The site on this Bacillota glutaredoxin domain-containing protein posed a mixed chemical problem: an antibody had to meet closely spaced acidic and basic side chains, satisfy polar loop atoms and cover a neighbouring hydrophobic patch. All structures and binding outcomes here were predicted by computation, not measured.

Target: MKKVIIYTQETCPPCHAEKLWFNENGIEYEERDIRKNDQYLQELIELGAAATPATIIQAENSEEVILGFDQAKLAQVLGV

Starting Fv: VH: QVQLVQSGAEVKKPGASVKVSCKASGYTFKYDDIHWVRQAPGQGLEWMGNILLVLGFTNYAEKFKNRVTMTRDTSISTAYMELSRLRSDDTAVYYCARDDVDKGLAYWGQGTLVTVSS VL: DIVMTQSPLSLPVTPGEPASISCRSSQNFPSSDGYNSLEWYLQKPGQSPQLLIYKSSNRFSGVPDRFSGSGSGTDFTLKISRVEAEDVGVYYCFQLHASSFTFGQGTKVEIK

In silico complex, binder last:
């Protein structure tokens, strides 16, 4: 089972689009709002992201970072 | 006390660009967004996009995505909106508004009239 | 894009009486995170818009308690329990939830 983390902000339309896509596909995720927690903001910066959303998908022996709402890549990595 | 003061009215010809400024005073910008909203004469409000001030992240409404650029200069607490390839139906009052985290667009600038005419 | 449809578009009112403005979205807002980002704004004649209600039902600071917001899903309502002369202007709903952010077309409130 893969763990899905999404860095978001409420004022980010593609963040809403990605969360809707997750819900439609039965994907559970942990949301990290960068405007509500300084540690999440710093984590996003350390990922090298230039925008929200940014998604981390963790498996036992791997971690994938997906920048932006890249639906095709999310579907590939999550096997959807 | 937060205030947003916008640059003055502009008259432009079709095909030109306009850059409107929005200077904030009384508070620092860390987690807030600046949104840009326009209103054509006699019309309703139209959201154009926003910018997250701390990181400069932008989101643009699809209608404006290829013609609008939003930037900021945190050293002078100022956000900018530039609209290119102007046409007559871009004549509008352009507002900046500050999104206060979890509380919507709490503070608005006075508006900047941009008139596009031949 | 989500379309926000306001009703009525014009609302003549008598001072002291209640008023109600409806805002309906073309898509259901997901509620899995409890997020309900519908806002109400008033633009008085000749002024910039001002925030009245955020997150569907929370009054912004300084907004009189005669203003209340409610609703969920696709249907949202702004109520004014007793209209005053200073309440005239155009009221807009605004949604910040789905993949686009959109205003309703506005409801003009005026004293008849």
């Amino acid at each position: 089972m893969k763990k899905v983390i999404i860095y978001t902000q409420e004022t980010c339309p593609p963040c809403h689009a990605e969360k809707l896509w997750f819900n439609e596909n039965g994907i559970e995720y942990e949301e990290r709002d960068i405007r509500k927690n300084d540690q999440y903001l710093q984590e996003l910066i350390e990922l090298g992201a230039a925008a929200t959303p940014a998604t981390i998908i963790q498996a036992e022996n791997s971690e994938e970072v997906i920048l932006g709402f890249d639906q095709a890549k999310l579907a590939q990595v999550l096997g959807v | 006390q937060v205030q947003l003061v916008q640059s003055g009215a502009e008259v432009k010809k079709p095909g030109a660009s306009v850059k409107v400024s929005c200077k904030a005073s009384g508070y620092t910008f860390k987690y807030d967004d600046i949104h840009w909203v326009r209103q054509a004469p006699g019309q309703g409000l139209e959201w154009m996009g926003n910018i997250l001030l701390v990181l400069g992240f932008t989101n643009y409404a699809e209608k404006f995505k290829n013609r609008v650029t939003m930037t900021r200069d945190t050293s002078i607490s100022t956000a900018y909106m530039e609209l290119s390839r102007l046409r007559s139906d871009d004549t509008a009052v352009y507002y900046c508004a500050r999104d206060d985290v979890d509380k919507g667009l709490a503070y608005w600038g006075q508006g900047t009239l941009v008139t596009v005419s031949s | 894009d989500i379309v926000m449809t306001q009703s009525p578009l014009s609302l003549p009112v008598t001072p002291g009486e209640p008023a109600s403005i409806s805002c309906r979205s073309s898509q259901n807002f997901p509620s899995s995170d409890g997020y309900n980002s519908l806002e109400w704004y008033l633009q008085k004649p000749g002024q910039s818009p001002q925030l009245l209600i955020y997150k569907s039902s929370n009054r912004f600071s300084g907004v009189p308690d005669r203003f209340s917001g409610s609703g969920s899903g696709t249907d949202f309502t702004l109520k004014i329990s007793r209209v005053e002369a200073e309440d005239v202007g155009v009221y807009y709903c605004f949604q910040l939830h789905a993949s686009s952010f959109t205003f309703g077309q506005g409801t003009k409130v005026e004293i008849k």

Numbering is sequential along each chain. Antibody residues are marked heavy or light, and unmarked residues belong to the target. Initially, heavy D33 and heavy D99 formed salt bridges with R35, CDR-H2 covered the patch around L41 and A51, and the light chain reached the helix bearing H16. Each mutant was compared with the reference, the best design up to that point.

Heavy D100→E / light S100→G was predicted to strengthen binding and became the reference. Heavy E100 only grazed R35, and light position 100 stayed at the edge of P13. New contacts arose elsewhere, including a hydrogen bond from light Y35 to E10, so the benefit may have come from loop adjustment.

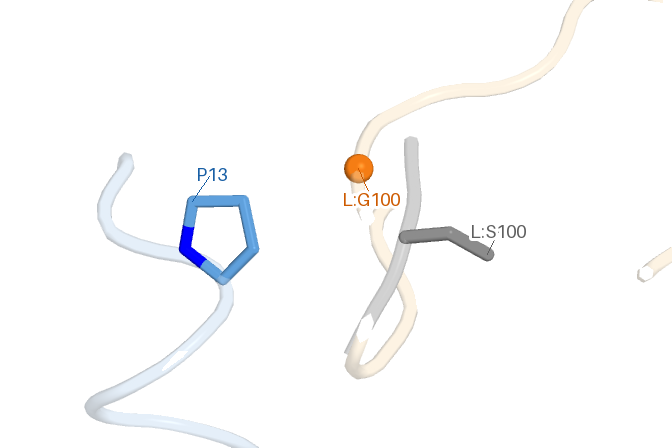
Light S100→G near target P13, with old side chains gray, new ones orange and target residues blue. These views use one predicted model apiece and draw its polar contacts as dashes; the discussion ignores those that don't recur across predictions.

With heavy V54→L / heavy F57→L, predicted binding was much weaker. Heavy position 54 still touched L41. The heavy F57 ring had covered L44, A50, A51 and T52, whereas leucine reached only A51, and the salt bridge from heavy K30 to D38 also disappeared.

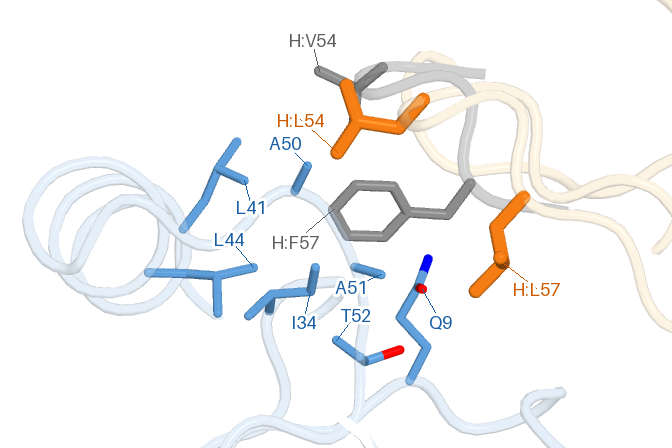
Heavy V54→L / heavy F57→L beside target L41, L44 and A51.

Heavy L52→Y / heavy L55→V / light F101→Q lowered predicted affinity sharply. The tyrosine gained hydrogen bonds to T11 and the C12 backbone but gave up the leucine's contact with R35. Valine scarcely reached L41 and I45, and glutamine largely let go of T11. The added polar bonds apparently could not repay the lost packing.

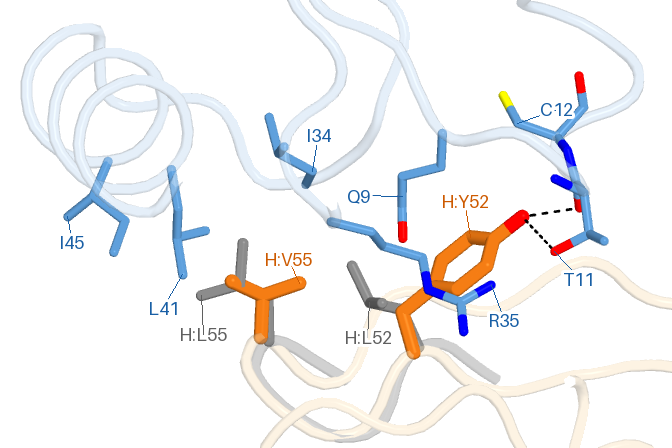
Heavy L52→Y / heavy L55→V with target T11, C12, R35, L41 and I45.

Heavy D99→S / light S32→V / light S99→T was predicted to be neutral and was not kept. Heavy S99 replaced a salt bridge to R35 with a backbone hydrogen bond, light V32 touched K19 without serine's hydrogen bond, and light T99 remained marginal. That salt bridge seemed dispensable in this combination.

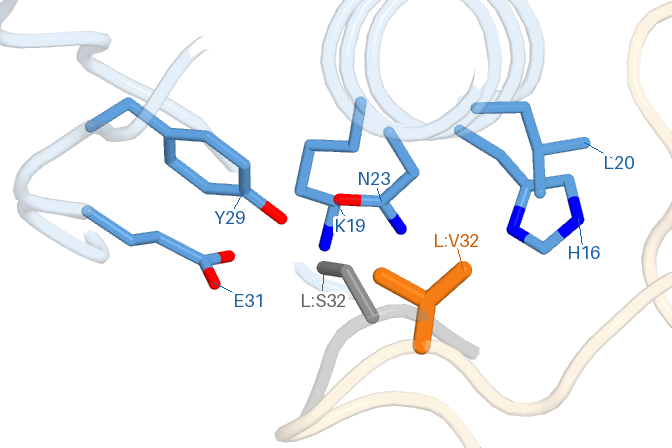
Light S32→V near target K19, L20 and E31.

The modelled interaction got weaker with heavy V101→Y / light S31→D. Tyrosine added E10 to valine's contacts with R35 and K36, while the new aspartate merely brushed H16. Heavy D33 and heavy D99 both lost packing against T11, suggesting that the centre of the interface had shifted.

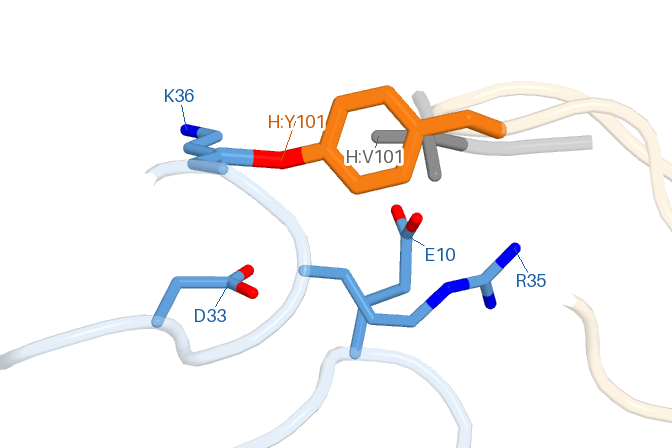
Heavy V101→Y beside target E10, R35 and K36.

Heavy F57→W / light F101→D was predicted to be strongly deleterious. Tryptophan spread across the hydrophobic patch and hydrogen-bonded to the A50 backbone, but the aspartate lost phenylalanine's contact with T11, and heavy D33 loosened its hold on Q9 and T11. Those losses may have outweighed the larger ring's gains.

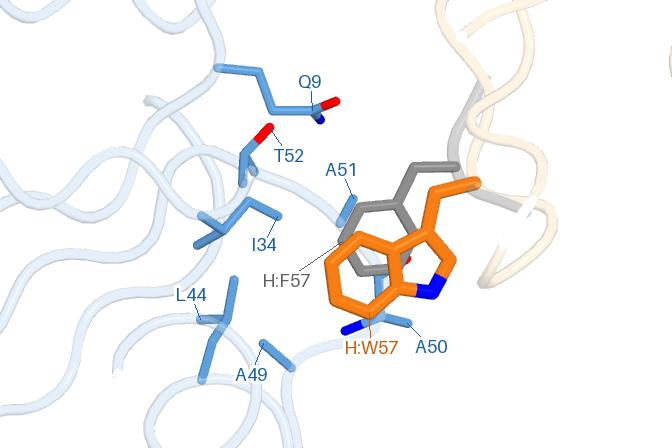
Heavy F57→W among target I34, L44, A50 and A51.

Predicted affinity was lower for heavy L52→Y / light S32→I. This time the tyrosine kept Q9 and R35 and added I34, while isoleucine could not hydrogen-bond to K19 as serine had. Heavy K30 lost its salt bridge and heavy Y31 its packing on R35, possibly a cost of accommodating the tyrosine.

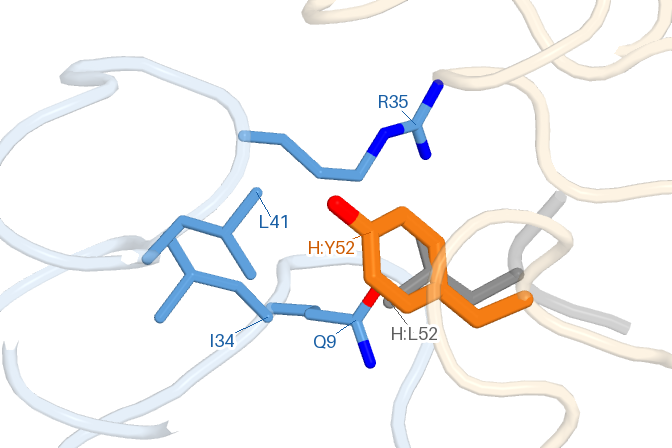
Heavy L52→Y with target Q9, I34 and R35.

Heavy D99→S / light F101→K made predicted binding much weaker. The original residues had both touched T11, but the mutant gave no reliable structure from which to read new contacts. Since the serine had been tolerated earlier, suspicion fell on the charged lysine replacing a nonpolar ring.

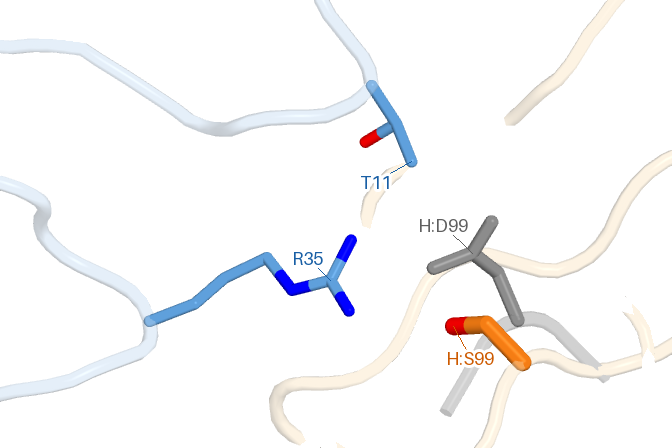
Heavy D99→S laid onto the reference pose, near target T11 and R35.

Heavy F57→V / heavy V101→Y was predicted to weaken binding greatly. Of the ring's former partners, valine retained only A51, while the tyrosine stayed against R35 and K36. Heavy L52 also lost R35 and heavy L55 lost I45, consistent with a general loosening of CDR-H2.

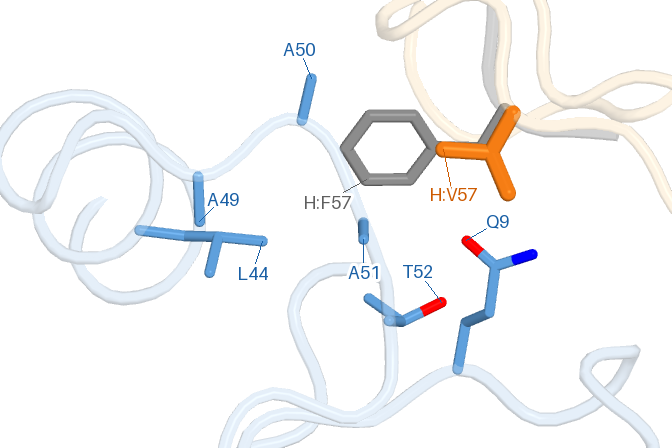
Heavy F57→V facing target L44, A50, A51 and T52.

Light S32→V / light F101→M left predicted affinity about the same, and the reference stood. Valine traded serine's bond to K19 for contact with L20. Methionine preserved the packing against T11, suggesting that light position 101 needed nonpolar bulk more than aromaticity.

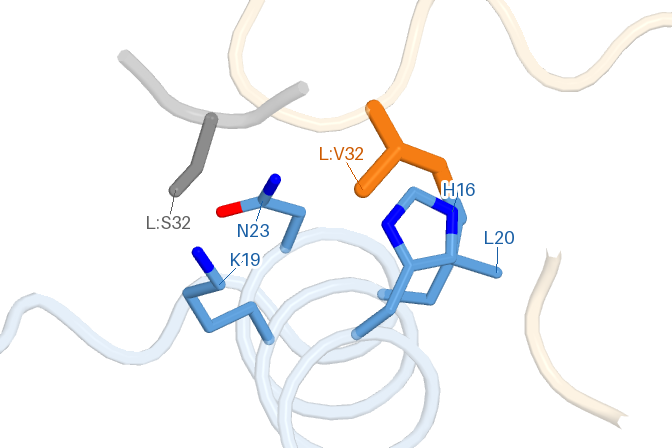
Light S32→V near target K19 and L20, with the old binder laid onto the new pose.

For heavy D33→Y / light L96→T, the modelled interaction got far weaker. The aspartate had hydrogen-bonded to Q9 and T11 and paired with R35; tyrosine held only Q9. Threonine made little of leucine's contact with P13, and heavy N50 lost its bond to the T11 backbone. Disruption of this polar network was the likely cause.

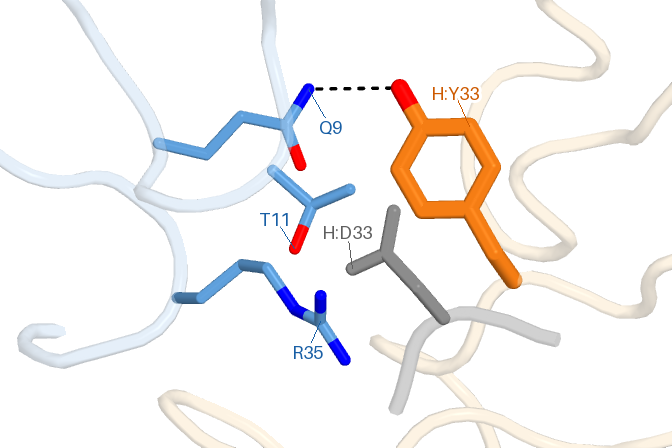
Heavy D33→Y with target Q9, T11 and R35.

Heavy N59→I / light S31→Q gave much lower predicted affinity. Isoleucine still lay against P13, and glutamine gained a hydrogen bond to H16. However, the bonds from heavy D33 to Q9 and from heavy N50 to T11 were lost, again pointing to a disturbed polar centre.

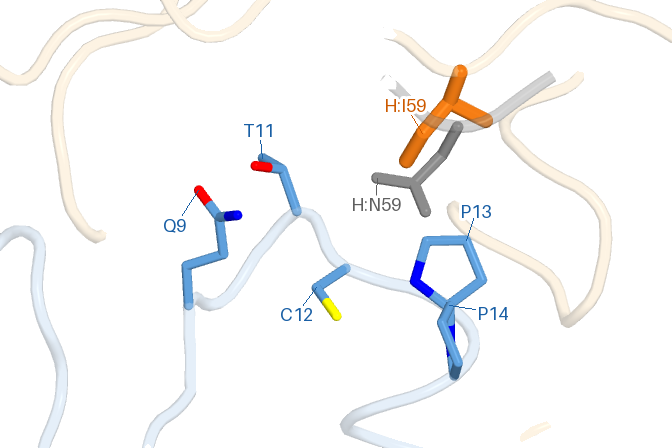
Heavy N59→I beside target T11, C12 and P13.

Heavy N59→S / light A98→V was predicted to be deleterious. The two positions kept their respective partners, P13 and A17. Only the bond from light Y35 to E10 vanished, as it had in neutral mutants, so the contacts did not explain the result.

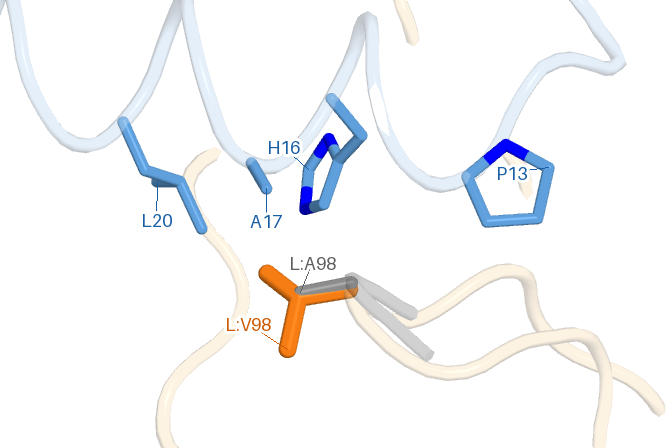
Light A98→V near target H16, A17 and L20.

Predicted binding was essentially unchanged by heavy Y31→Q / light P30→Y, which was not carried forward. Glutamine kept the hydrogen bond to D38 but lost the contacts with R35, and heavy K30 lost its salt bridge. The light-chain tyrosine reached N23, perhaps compensating, where proline had only skimmed H16 and L20.

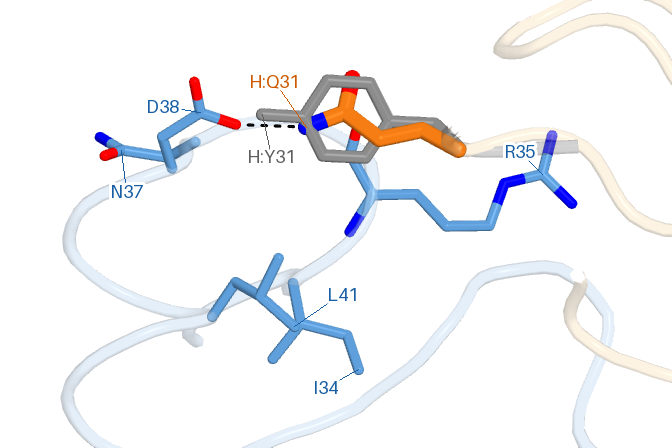
Heavy Y31→Q beside target R35 and D38.

Heavy L52→F / heavy F57→I was predicted to be beneficial, and both swaps entered the reference. Phenylalanine kept Q9 and R35 and added I34, with no hydroxyl to accommodate. Isoleucine gave up L44 and T52 but held both A50 and A51, where leucine and valine had held only A51. The pair plausibly shared the hydrophobic surface better, though neither swap was tested alone.

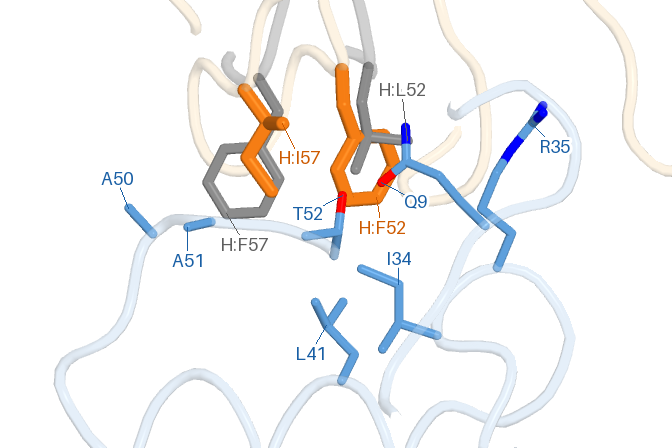
Heavy L52→F / heavy F57→I with target Q9, I34, R35, A50 and A51.

Heavy Y31→F / heavy F52→E made the modelled interaction much weaker. Without its hydroxyl, heavy position 31 lost the bond to D38, and it also left R35, keeping only L41. Glutamate touched Q9 but neither I34 nor R35, suggesting that this position called for nonpolar packing despite the nearby positive charge.

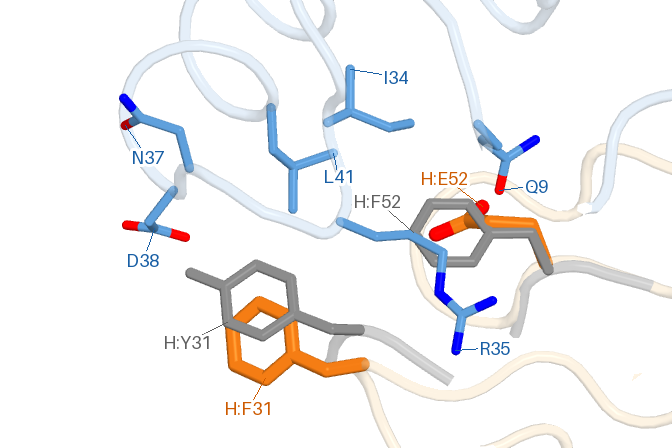
Heavy Y31→F / heavy F52→E near target Q9, I34, R35, D38 and L41.

Predicted affinity was higher with light S31→N / light S37→L / light L96→V, which became the reference. The two serines had made little or no contact; now asparagine hydrogen-bonded to E10 and leucine lay against the same residue. Light position 96 moved from P13 to H16. Giving E10 an uncharged polar partner and some cover may have helped, but the three contributions could not be separated.

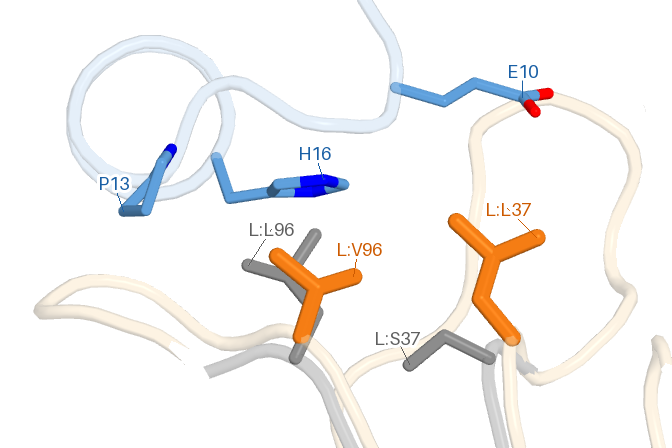
Light S37→L / light L96→V with target E10, P13 and H16.

Heavy K30→H / heavy D102→H was predicted to weaken binding. The swaps removed salt bridges to D38 and K36 respectively, which largely neutral histidines would struggle to replace. Relief of the repulsion between heavy D102 and E10, and a new bridge from light D33 to K36, apparently fell short.

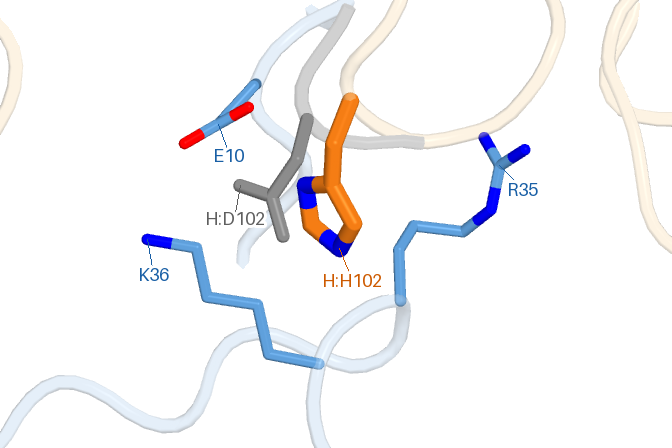
Heavy D102→H beside target E10, R35 and K36.

The best design overall carried heavy L52→F / heavy F57→I / heavy D100→E and light S31→N / light S37→L / light L96→V / light S100→G. Its predicted binding was much stronger than that of the starting Fv, and its interface was modelled with confidence.

Final Fv: VH: QVQLVQSGAEVKKPGASVKVSCKASGYTFKYDDIHWVRQAPGQGLEWMGNIFLVLGITNYAEKFKNRVTMTRDTSISTAYMELSRLRSDDTAVYYCARDEVDKGLAYWGQGTLVTVSS VL: DIVMTQSPLSLPVTPGEPASISCRSSQNFPNSDGYNLLEWYLQKPGQSPQLLIYKSSNRFSGVPDRFSGSGSGTDFTLKISRVEAEDVGVYYCFQVHASGFTFGQGTKVEIK

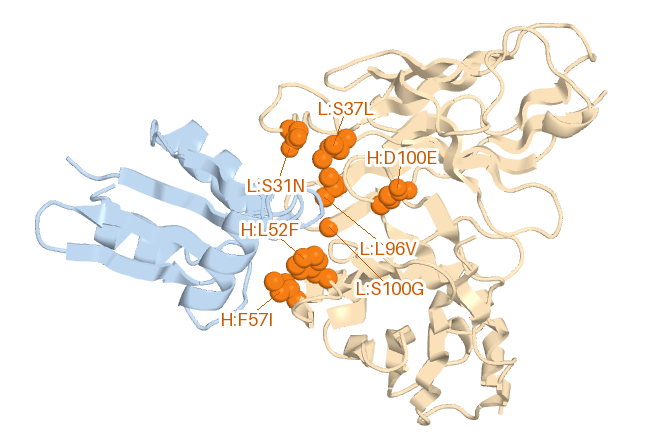
The final complex, with the target pale blue, the binder pale orange and side chains changed from the start as orange spheres.

The predictions favored a polar centre around target T11 and R35, served by aspartate at heavy 33 and asparagine at heavy 50. Beside it they favored hydrophobic cover: phenylalanine at heavy 52 against I34 and R35, leucine at heavy 55 against L41 and I45, and isoleucine at heavy 57 against A50 and A51. The best design also kept a hydrogen-bond donor at heavy 31 for D38, asparagine at heavy 59 by P13, and complementary charges at heavy 30 and heavy 102. On the light chain, the preferred arrangement placed an amide at light 31 and leucine at light 37 around E10, with phenylalanine or methionine at light 101 against T11.

Because swaps came in groups, the warnings were inferences. The predictions argued against polar or charged residues at light 101, tyrosine or glutamate at heavy 52, and tyrosine at heavy 33 or heavy 101. Above all, they disfavored new contacts gained at the expense of the network around T11 and R35.